User: The target is a bacterial VOC family protein.

Target sequence: MAVLNPYLNFQDNCMEAFDFYKSVFGGEFAMLMRFSEMPPEHPCDPSEKDKIMHVALPIGQSVLMGSDSPKEMDKVQTGNNFSISISTDSNGQADEYFKGLSQGGTVIMPMGDAFWGSYFGMCRDKFGVNWMISHDKRSA

Starting antibody Fv: VH: QVQLQESGAGLVKPSETLSLTCGVAGGSISGDWWSWIRQPPGKGLEWIGEISSSEATHYNPSLKSRVTISVDTSKSQFSLKLSSVTAADTAVYYCAREDVIEKTPYILAYWGQGTLVTVSS VL: DIQMTQSPSILSASVGDRVTITCRASQSISRNLAWYQQKPGKAPTLVIYDASKLQSGVPSRFSGTESGTEFTLTISSLQPDDFATYYCQQYYSLHWTFGQGTKLEIK

Predicted complex (target, then binder):
């Protein structure tokens, strides 16, 4: 069965971002690798040795992943054409995630009862990532 | 125009529990976050913690072992309990509403008048 | 823990003066800083949020700026109503912290 996992790209602050996500969602990193930890046949630029090559944070049945972009890649730019949607187990969990993720960022739509029956909110976090947080009362 | 009013005993004995209630008038408590902040006489401000209408909480780590914040949405009230108090807990205690202002998340925009709680035998 | 250090602790000034109050964060907090005004016996009131945005109803003589980890509140021409204690506050982390305060006194 295929699984969809979000992959986040950062210019140089992936570690800071994933420490933040861990503080919000809990858990432990399933993988954390810096460019300096690659095999010798794949040497890294010394200026990028501390950048994150790959990090993975399991969240429920999905995995939030990310990396710092190496200098050969185009400059990282943030956009508004997608969001990561999280379905939560309760209104309380929704409030906790939303408060944590929105801290230092932007509230697009405060948590509240939406017309389609979910408890819902939208924010952009301090790293420019867009989130939708919901709890569907019918599935509770 | 939201108004906040702290109430509770102004004198608490050492080792006992400080208990305060914040009443909210002129608006709904639903959907917002609410804070307790304190200020010892002649000193600065210290954030104690916060609660949402869905009972999610966060506490100042230095106080977390002694703090409980609760909410009663049917009465439009939220409460602070601080256990095992000492003279160091003497302060003016404020409740506040956290507000979203022009998409900026959760800023202490509306404060109660404050109530002095003295810890003394 | 993000520490906020204000300077000066006490500032004496006259009506009409231009004054500045500085707040330094112990780490980067981006623009996640608010300024509050507190008069004796009263609750604090929000003056500035997002480092430089004026709260509704605050006179335009108040302004805020930031440079790195240093944040400045400026009052361009002091009025009698402006003599108060001022606090900065970071909201970058979930553990909110305030500066120790700056008392602005009449000279």
């Amino acid at each position: 069965m295929a699984v969809l996992n979000p992959y986040l790209n950062f210019q140089d602050n992936c570690m800071e971002a994933f420490d933040f996500y861990k503080s919000v969602f809990g858990g432990e990193f399933a993988m954390l690798m810096r460019f300096s930890e690659m095999p010798p046949e794949h040497p890294c630029d010394p200026s990028e040795k501390d950048k994150i090559m790959h990090v993975a944070l399991p969240i429920g049945q999905s995995v939030l992943m990310g990396s710092d972009s190496p200098k050969e890649m185009d400059k990282v730019q943030t956009g508004n054409n997608f969001s990561i949607s999280i379905s939560t187990d309760s209104n309380g969990q929704a409030d906790e995630y939303f408060k944590g993720l929105s801290q230092g960022g932007t509230v697009i739509m405060p948590m509240g009862d939406a017309f389609w029956g979910s408890y819902f909110g939208m924010c952009r976090d301090k790293f420019g990532v867009n989130w939708m947080i919901s709890h569907d009362k019918r599935s509770a | 125009q939201v108004q906040l009013q702290e109430s509770g005993a102004g004198l608490v004995k050492p080792s006992e529990t400080l208990s305060l209630t914040c009443g909210v008038a002129g608006g709904s408590i639903s959907g917002d976050w609410w804070s307790w902040i304190r200020q010892p006489p002649g000193k600065g401000l210290e954030w104690i913690g916060e609660i949402s209408s869905s009972e999610a909480t966060h506490y100042n780590p230095s106080l977390k072992s002694r703090v409980t914040i609760s909410v009663d949405t049917s009465k439009s009230q939220f409460s602070l309990k601080l256990s095992s108090v000492t003279a160091a807990d003497t302060a003016v205690y404020y409740c506040a509403r956290e507000d979203v202002i022009e998409k900026t998340p959760y800023i202490l925009a509306y404060w109660g008048q404050g109530t002095l709680v003295t810890v003394s035998s | 823990d993000i520490q906020m250090t204000q300077s000066p602790s006490i500032l004496s000034a006259s009506v009409g003066d231009r004054v500045t109050i500085t707040c330094r964060a112990s780490q980067s907090i981006s623009r996640n800083l608010a300024w509050y005004q507190q008069k004796p016996g009263k609750a604090p009131t929000l003056v500035i949020y997002d480092a430089s945005k004026l709260q509704s109803g605050v006179p335009s003589r108040f302004s805020g700026t930031e440079s790195g980890t240093e944040f400045t509140l400026t009052i361009s021409s002091l009025q009698p109503d402006d003599f108060a204690t001022y606090y900065c506050q970071q909201y970058y982390s979930l553990h909110w912290t305030f500066g120790q305060g700056t008392k602005l006194e009449i000279k």

All structures and binding effects here are model predictions, so experiments might show something different.

What does H:E98→K/H:P105→H do? H: and L: mark the heavy and light chains, target residues have no prefix, and each chain is numbered sequentially.

Expert: H:E98 forms a salt bridge with K99, and H:P105 rests against S102, G105 and V107. The variant is predicted to be very harmful. No reliable binding pose emerges. Lysine may repel K99, and losing proline may reshape CDR-H3.

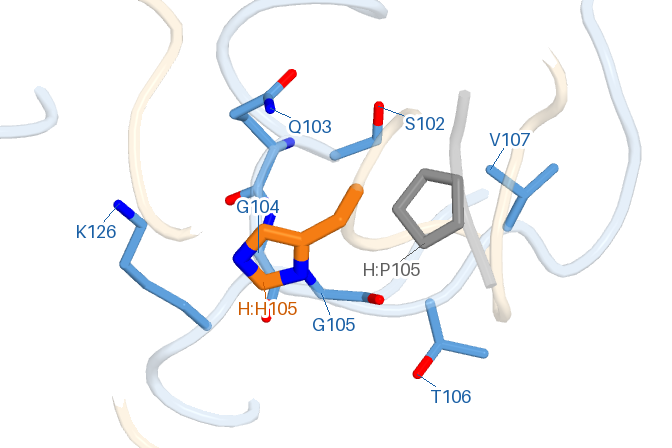
H:P105→H is overlaid on the starting pose near S102, G105 and V107, with the old side chain gray, the new one orange and target residues blue. Here and below, any dashes link polar atoms that lie close in one sampled model; a bond that most other predictions lack is treated as absent in the text.

User: What about H:A56→R/L:Y92→A?

Expert: H:A56 touches E96, while L:Y92 hydrogen-bonds to E16, lies against K126 and makes a backbone hydrogen bond with it. This pair is predicted to be harmful. Arginine gains a salt bridge with E96 and meets G92 and Q93, but alanine only grazes Q103, and H:H58 leaves K99. Those losses probably outweigh the gains.

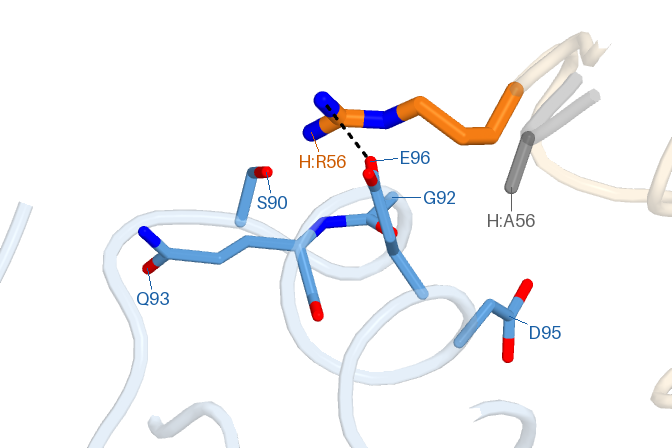
H:A56→R is shown beside G92, Q93 and E96.

User: How does H:S54→R/L:N32→D fare?

Expert: H:S54 touches N91 and hydrogen-bonds to D95, and L:N32 sits against G104. The change is predicted to be harmless but no real improvement, so the start remains the current lead. Arginine contacts N91, D95 and Y119 and pairs with D113, while aspartate adds a hydrogen bond to the G104 backbone. These may merely offset serine's lost bond.

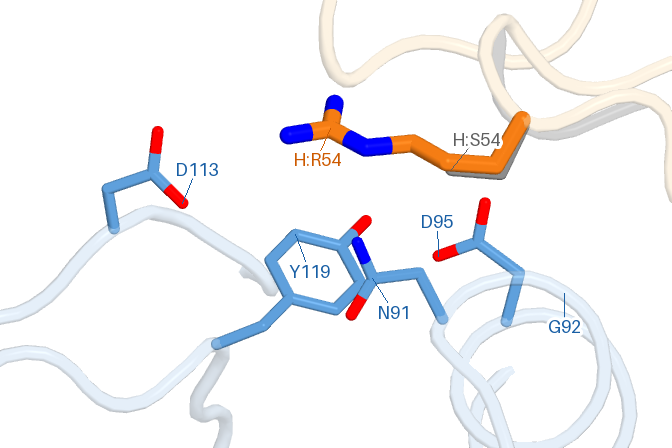
H:S54→R appears with N91, D95, D113 and Y119.

User: And H:S52→D/L:W96→Y?

Expert: H:S52 hydrogen-bonds to D95, and L:W96 leans on Q103. Together the edits are predicted to be severely harmful. The antibody cannot be placed with confidence. Repulsion between aspartate and D95 is plausible, though this variant cannot separate the edits.

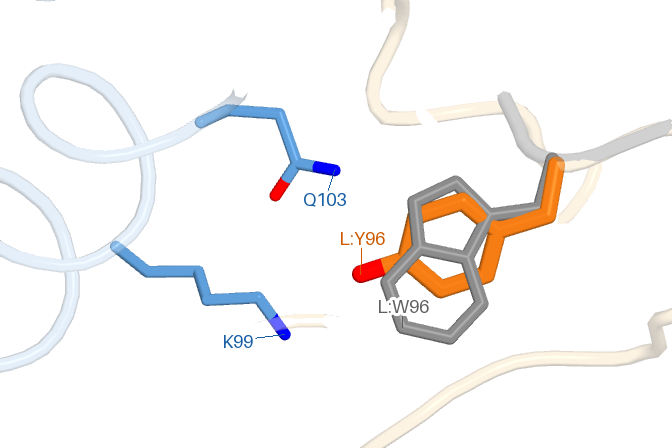
L:W96→Y is overlaid on the starting pose near K99 and Q103.

User: What happens with H:G31→A/H:E50→Q?

Expert: H:G31 hardly reaches M111, whereas H:E50 forms a salt bridge with K99. A strongly harmful effect is predicted, with no dependable pose. Neutral glutamine would weaken the attraction to K99, and replacing glycine could also strain CDR-H1.

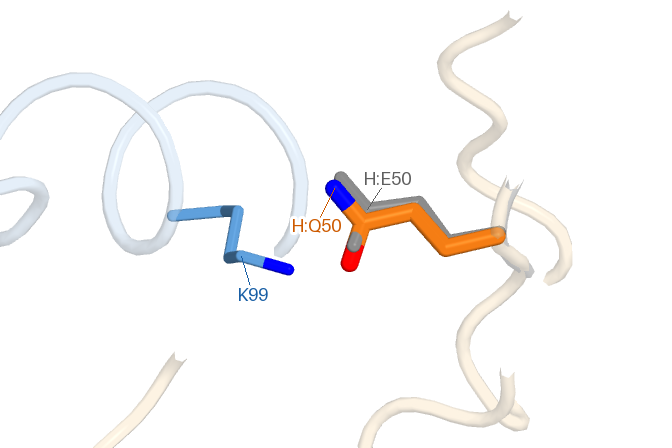
H:E50→Q is drawn on the starting pose beside K99.

User: What about H:A56→N/H:E98→D?

Expert: H:A56 contacts E96, and H:E98 pairs with K99. This variant is predicted to be very harmful, and its contacts are uncertain. Aspartate keeps the charge but may be too short to reach K99, although asparagine could share the blame.

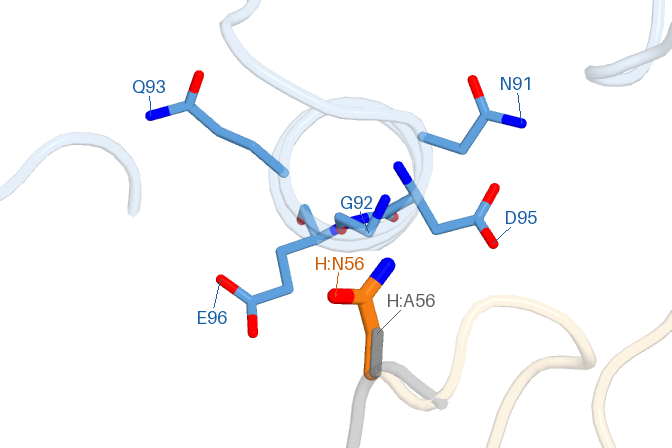
H:A56→N is overlaid on the starting pose near G92, D95 and E96.

User: How does H:W33→Y/L:Y91→H compare?

Expert: H:W33 lies against D95 and K99, and L:Y91 makes a backbone hydrogen bond to Q103. The combination is predicted to be harmful. The antibody docks differently, with tyrosine against R138 and histidine hydrogen-bonding to D113 and, through backbone, K137. That shift suggests the original interface has lost support.

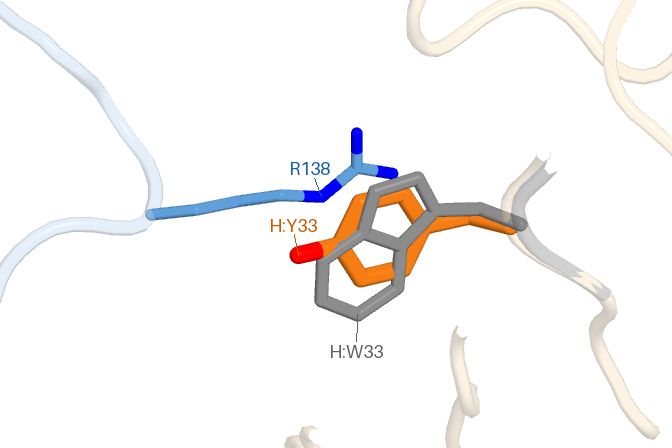
H:W33→Y is shown near R138, with the earlier binder laid onto the new pose.

User: And H:W33→Y alone?

Expert: This replaces only the ring covering D95 and K99. It is predicted to be highly harmful, leaving no trustworthy pose. Tryptophan's broader ring probably covers this stretch of helix better. The contacts do not explain why the preceding pair suffers less.

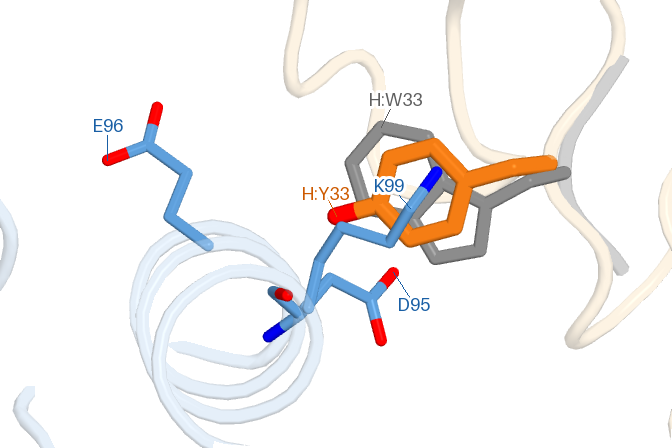
H:W33→Y is drawn on the starting pose with D95, E96 and K99.

User: What does H:E98→R do?

Expert: H:E98 is an acidic partner of K99. Arginine here is predicted to be very harmful, and no clear pose results. Taken with the lysine and aspartate variants, this suggests the position needs both negative charge and glutamate's reach.

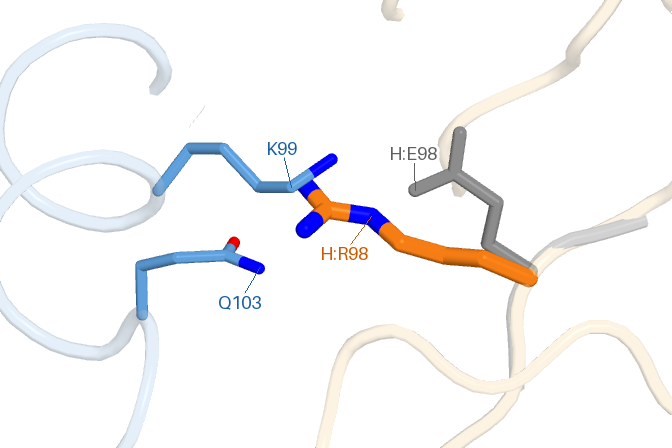
H:E98→R is overlaid on the starting pose near K99 and Q103.

User: What about L:W96→Y alone?

Expert: L:W96 rests on Q103. The edit is predicted to be helpful, and this variant becomes the current lead. Tyrosine hydrogen-bonds to K99, although L:L94 loses contact with G100. Its hydroxyl likely gives the lysine's charged tip another partner. This also points to H:S52→D as the problem in the earlier pairing.

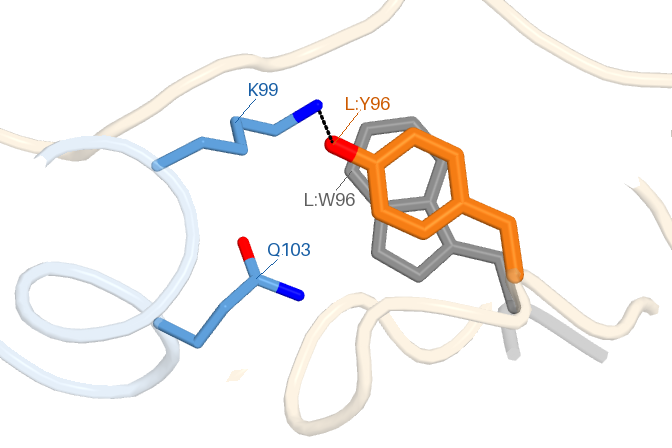
L:W96→Y appears beside K99 and Q103.

User: How does H:S52→R/H:K103→N fare on that lead?

Expert: H:S52 hydrogen-bonds to D95. H:K103 touches T106 and V107 and bonds with V107 backbone to backbone. The pair is predicted to be very helpful, and both edits join the current lead.

Arginine forms a salt bridge with D95 and hydrogen-bonds to Y119 and the M111 backbone. Asparagine keeps the backbone pairing and adds a hydrogen bond to the V107 backbone. Elsewhere, H:A56 meets D95, L:N32 bonds to the G104 backbone, and L:L94 regains G100. A favorable positive charge near D95 would fit the aspartate result, but neither edit can take sole credit.

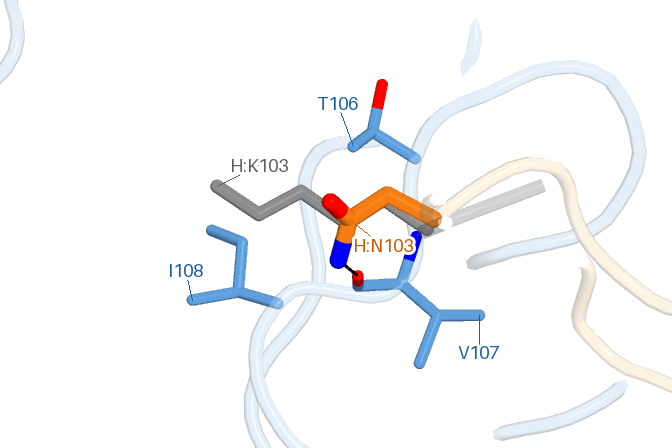
H:K103→N is shown along T106, V107 and I108.

User: What happens with H:A56→H/L:L94→T?

Expert: In the current lead, H:A56 sits against G92, D95 and E96, and L:L94 spans K99, G100 and Q103. These edits are predicted to be strongly harmful. Histidine hydrogen-bonds to E96, but threonine retains only Q103. Although H:N103 settles against V107, H:W33 loses D95, H:R52 loses M111 and H:S54 loses N91. Histidine's bulk may displace the heavy chain, while threonine probably covers less of the helix.

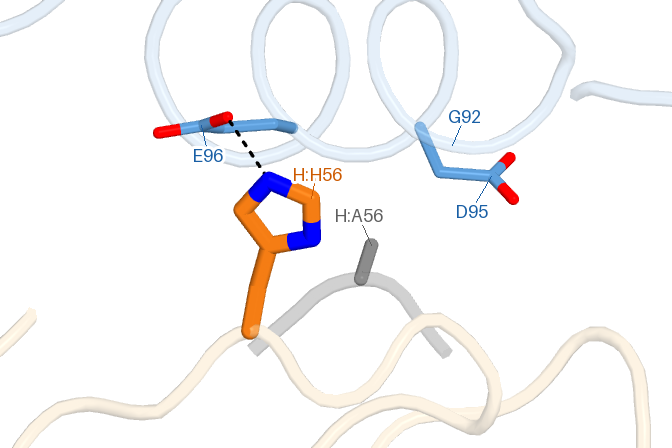
H:A56→H appears with G92, D95 and E96.

User: And H:W33→Y/L:Y96→H?

Expert: H:W33 covers D95 and K99, while L:Y96 bonds to K99 and touches Q103. The effect is predicted to be harmful. H:Y33 keeps contact with K99 and hydrogen-bonds to the D95 backbone, but histidine only brushes Q103. The smaller rings probably enclose K99 less well.

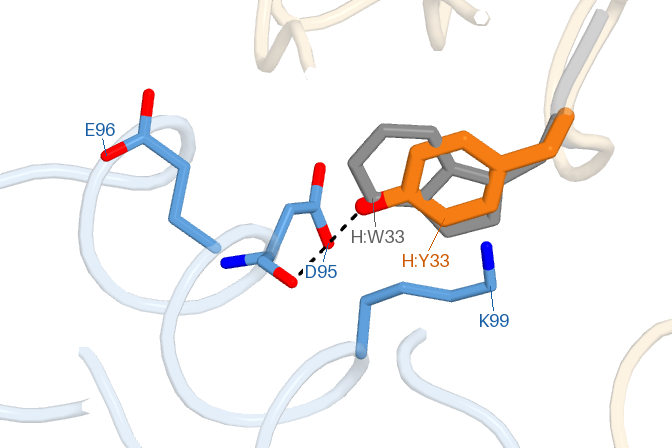
H:W33→Y is shown beside D95, E96 and K99.

User: What about H:D32→Y/L:S93→D?

Expert: H:D32 has no persistent target contact, and L:S93 just skims Q103 and K126. The variant is predicted to be helpful and becomes the current lead. Aspartate forms a salt bridge with K126, tyrosine finds no steady partner, and H:A56 loses D95. The new charge pair is a possible cause, but an indirect effect of H:Y32 cannot be excluded.

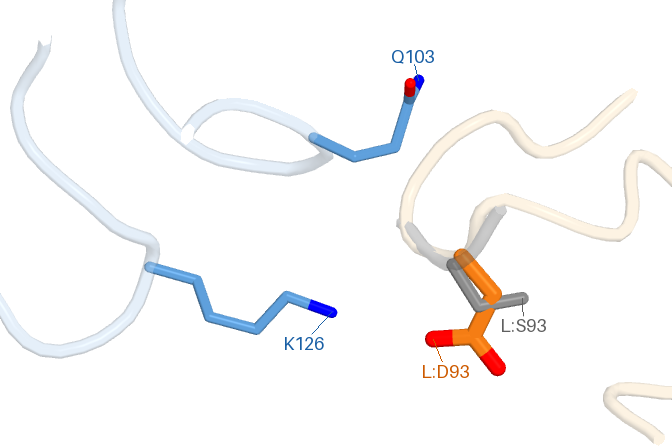
L:S93→D is drawn with Q103 and K126.

User: How does L:Y91→N/L:D93→S compare?

Expert: L:Y91 makes a backbone hydrogen bond to Q103, and L:D93 pairs with K126. Changing both is predicted to be harmless, with about the same binding, so the current lead stays. Asparagine preserves the backbone bond, while serine gives up K126 and scarcely reaches Q103. Either that salt bridge matters little or asparagine compensates in a way the contacts do not show.

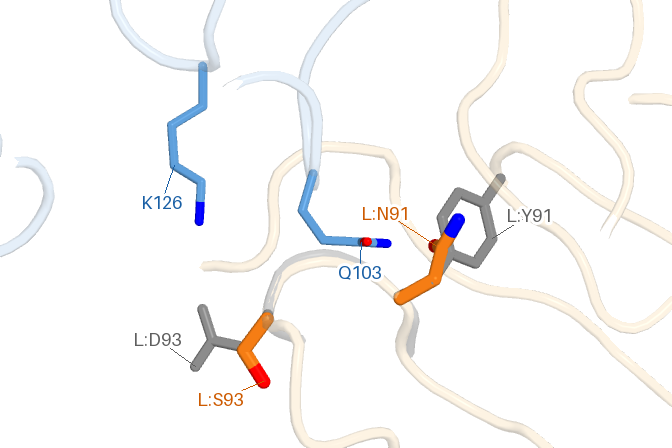
L:Y91→N/L:D93→S is shown near Q103 and K126.

User: Which design is best overall?

Expert: The lead carrying H:D32→Y/H:S52→R/H:K103→N/L:S93→D/L:W96→Y is predicted to bind far better than the start, with a confidently modelled interface.

Its sequence: VH: QVQLQESGAGLVKPSETLSLTCGVAGGSISGYWWSWIRQPPGKGLEWIGEIRSSEATHYNPSLKSRVTISVDTSKSQFSLKLSSVTAADTAVYYCAREDVIENTPYILAYWGQGTLVTVSS VL: DIQMTQSPSILSASVGDRVTITCRASQSISRNLAWYQQKPGKAPTLVIYDASKLQSGVPSRFSGTESGTEFTLTISSLQPDDFATYYCQQYYDLHYTFGQGTKLEIK

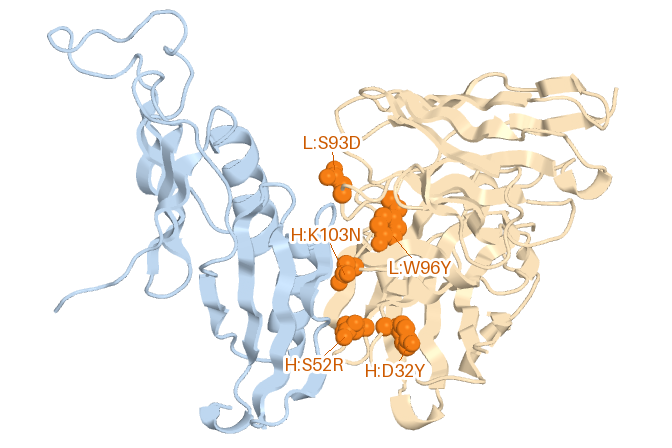
The whole complex shows the target in pale blue, the binder in pale orange and side chains that differ from the start as orange spheres.

User: What does this target want from a binder?

Expert: The predictions favor surrounding K99 with glutamates at H:50 and H:98, tryptophan at H:33, leucine at L:94 and a hydrogen-bonding tyrosine at L:96. They also favor arginine at H:52 facing D95, together with asparagine at H:103 along the V107 backbone. Near K126, tyrosine at L:92 appears useful, while the case for aspartate at L:93 is less certain.

They argue against positive charge at H:98, negative charge at H:52 and a smaller ring at H:33. Keeping H:A56 small and retaining H:P105 also looks prudent, though that evidence comes only from paired edits.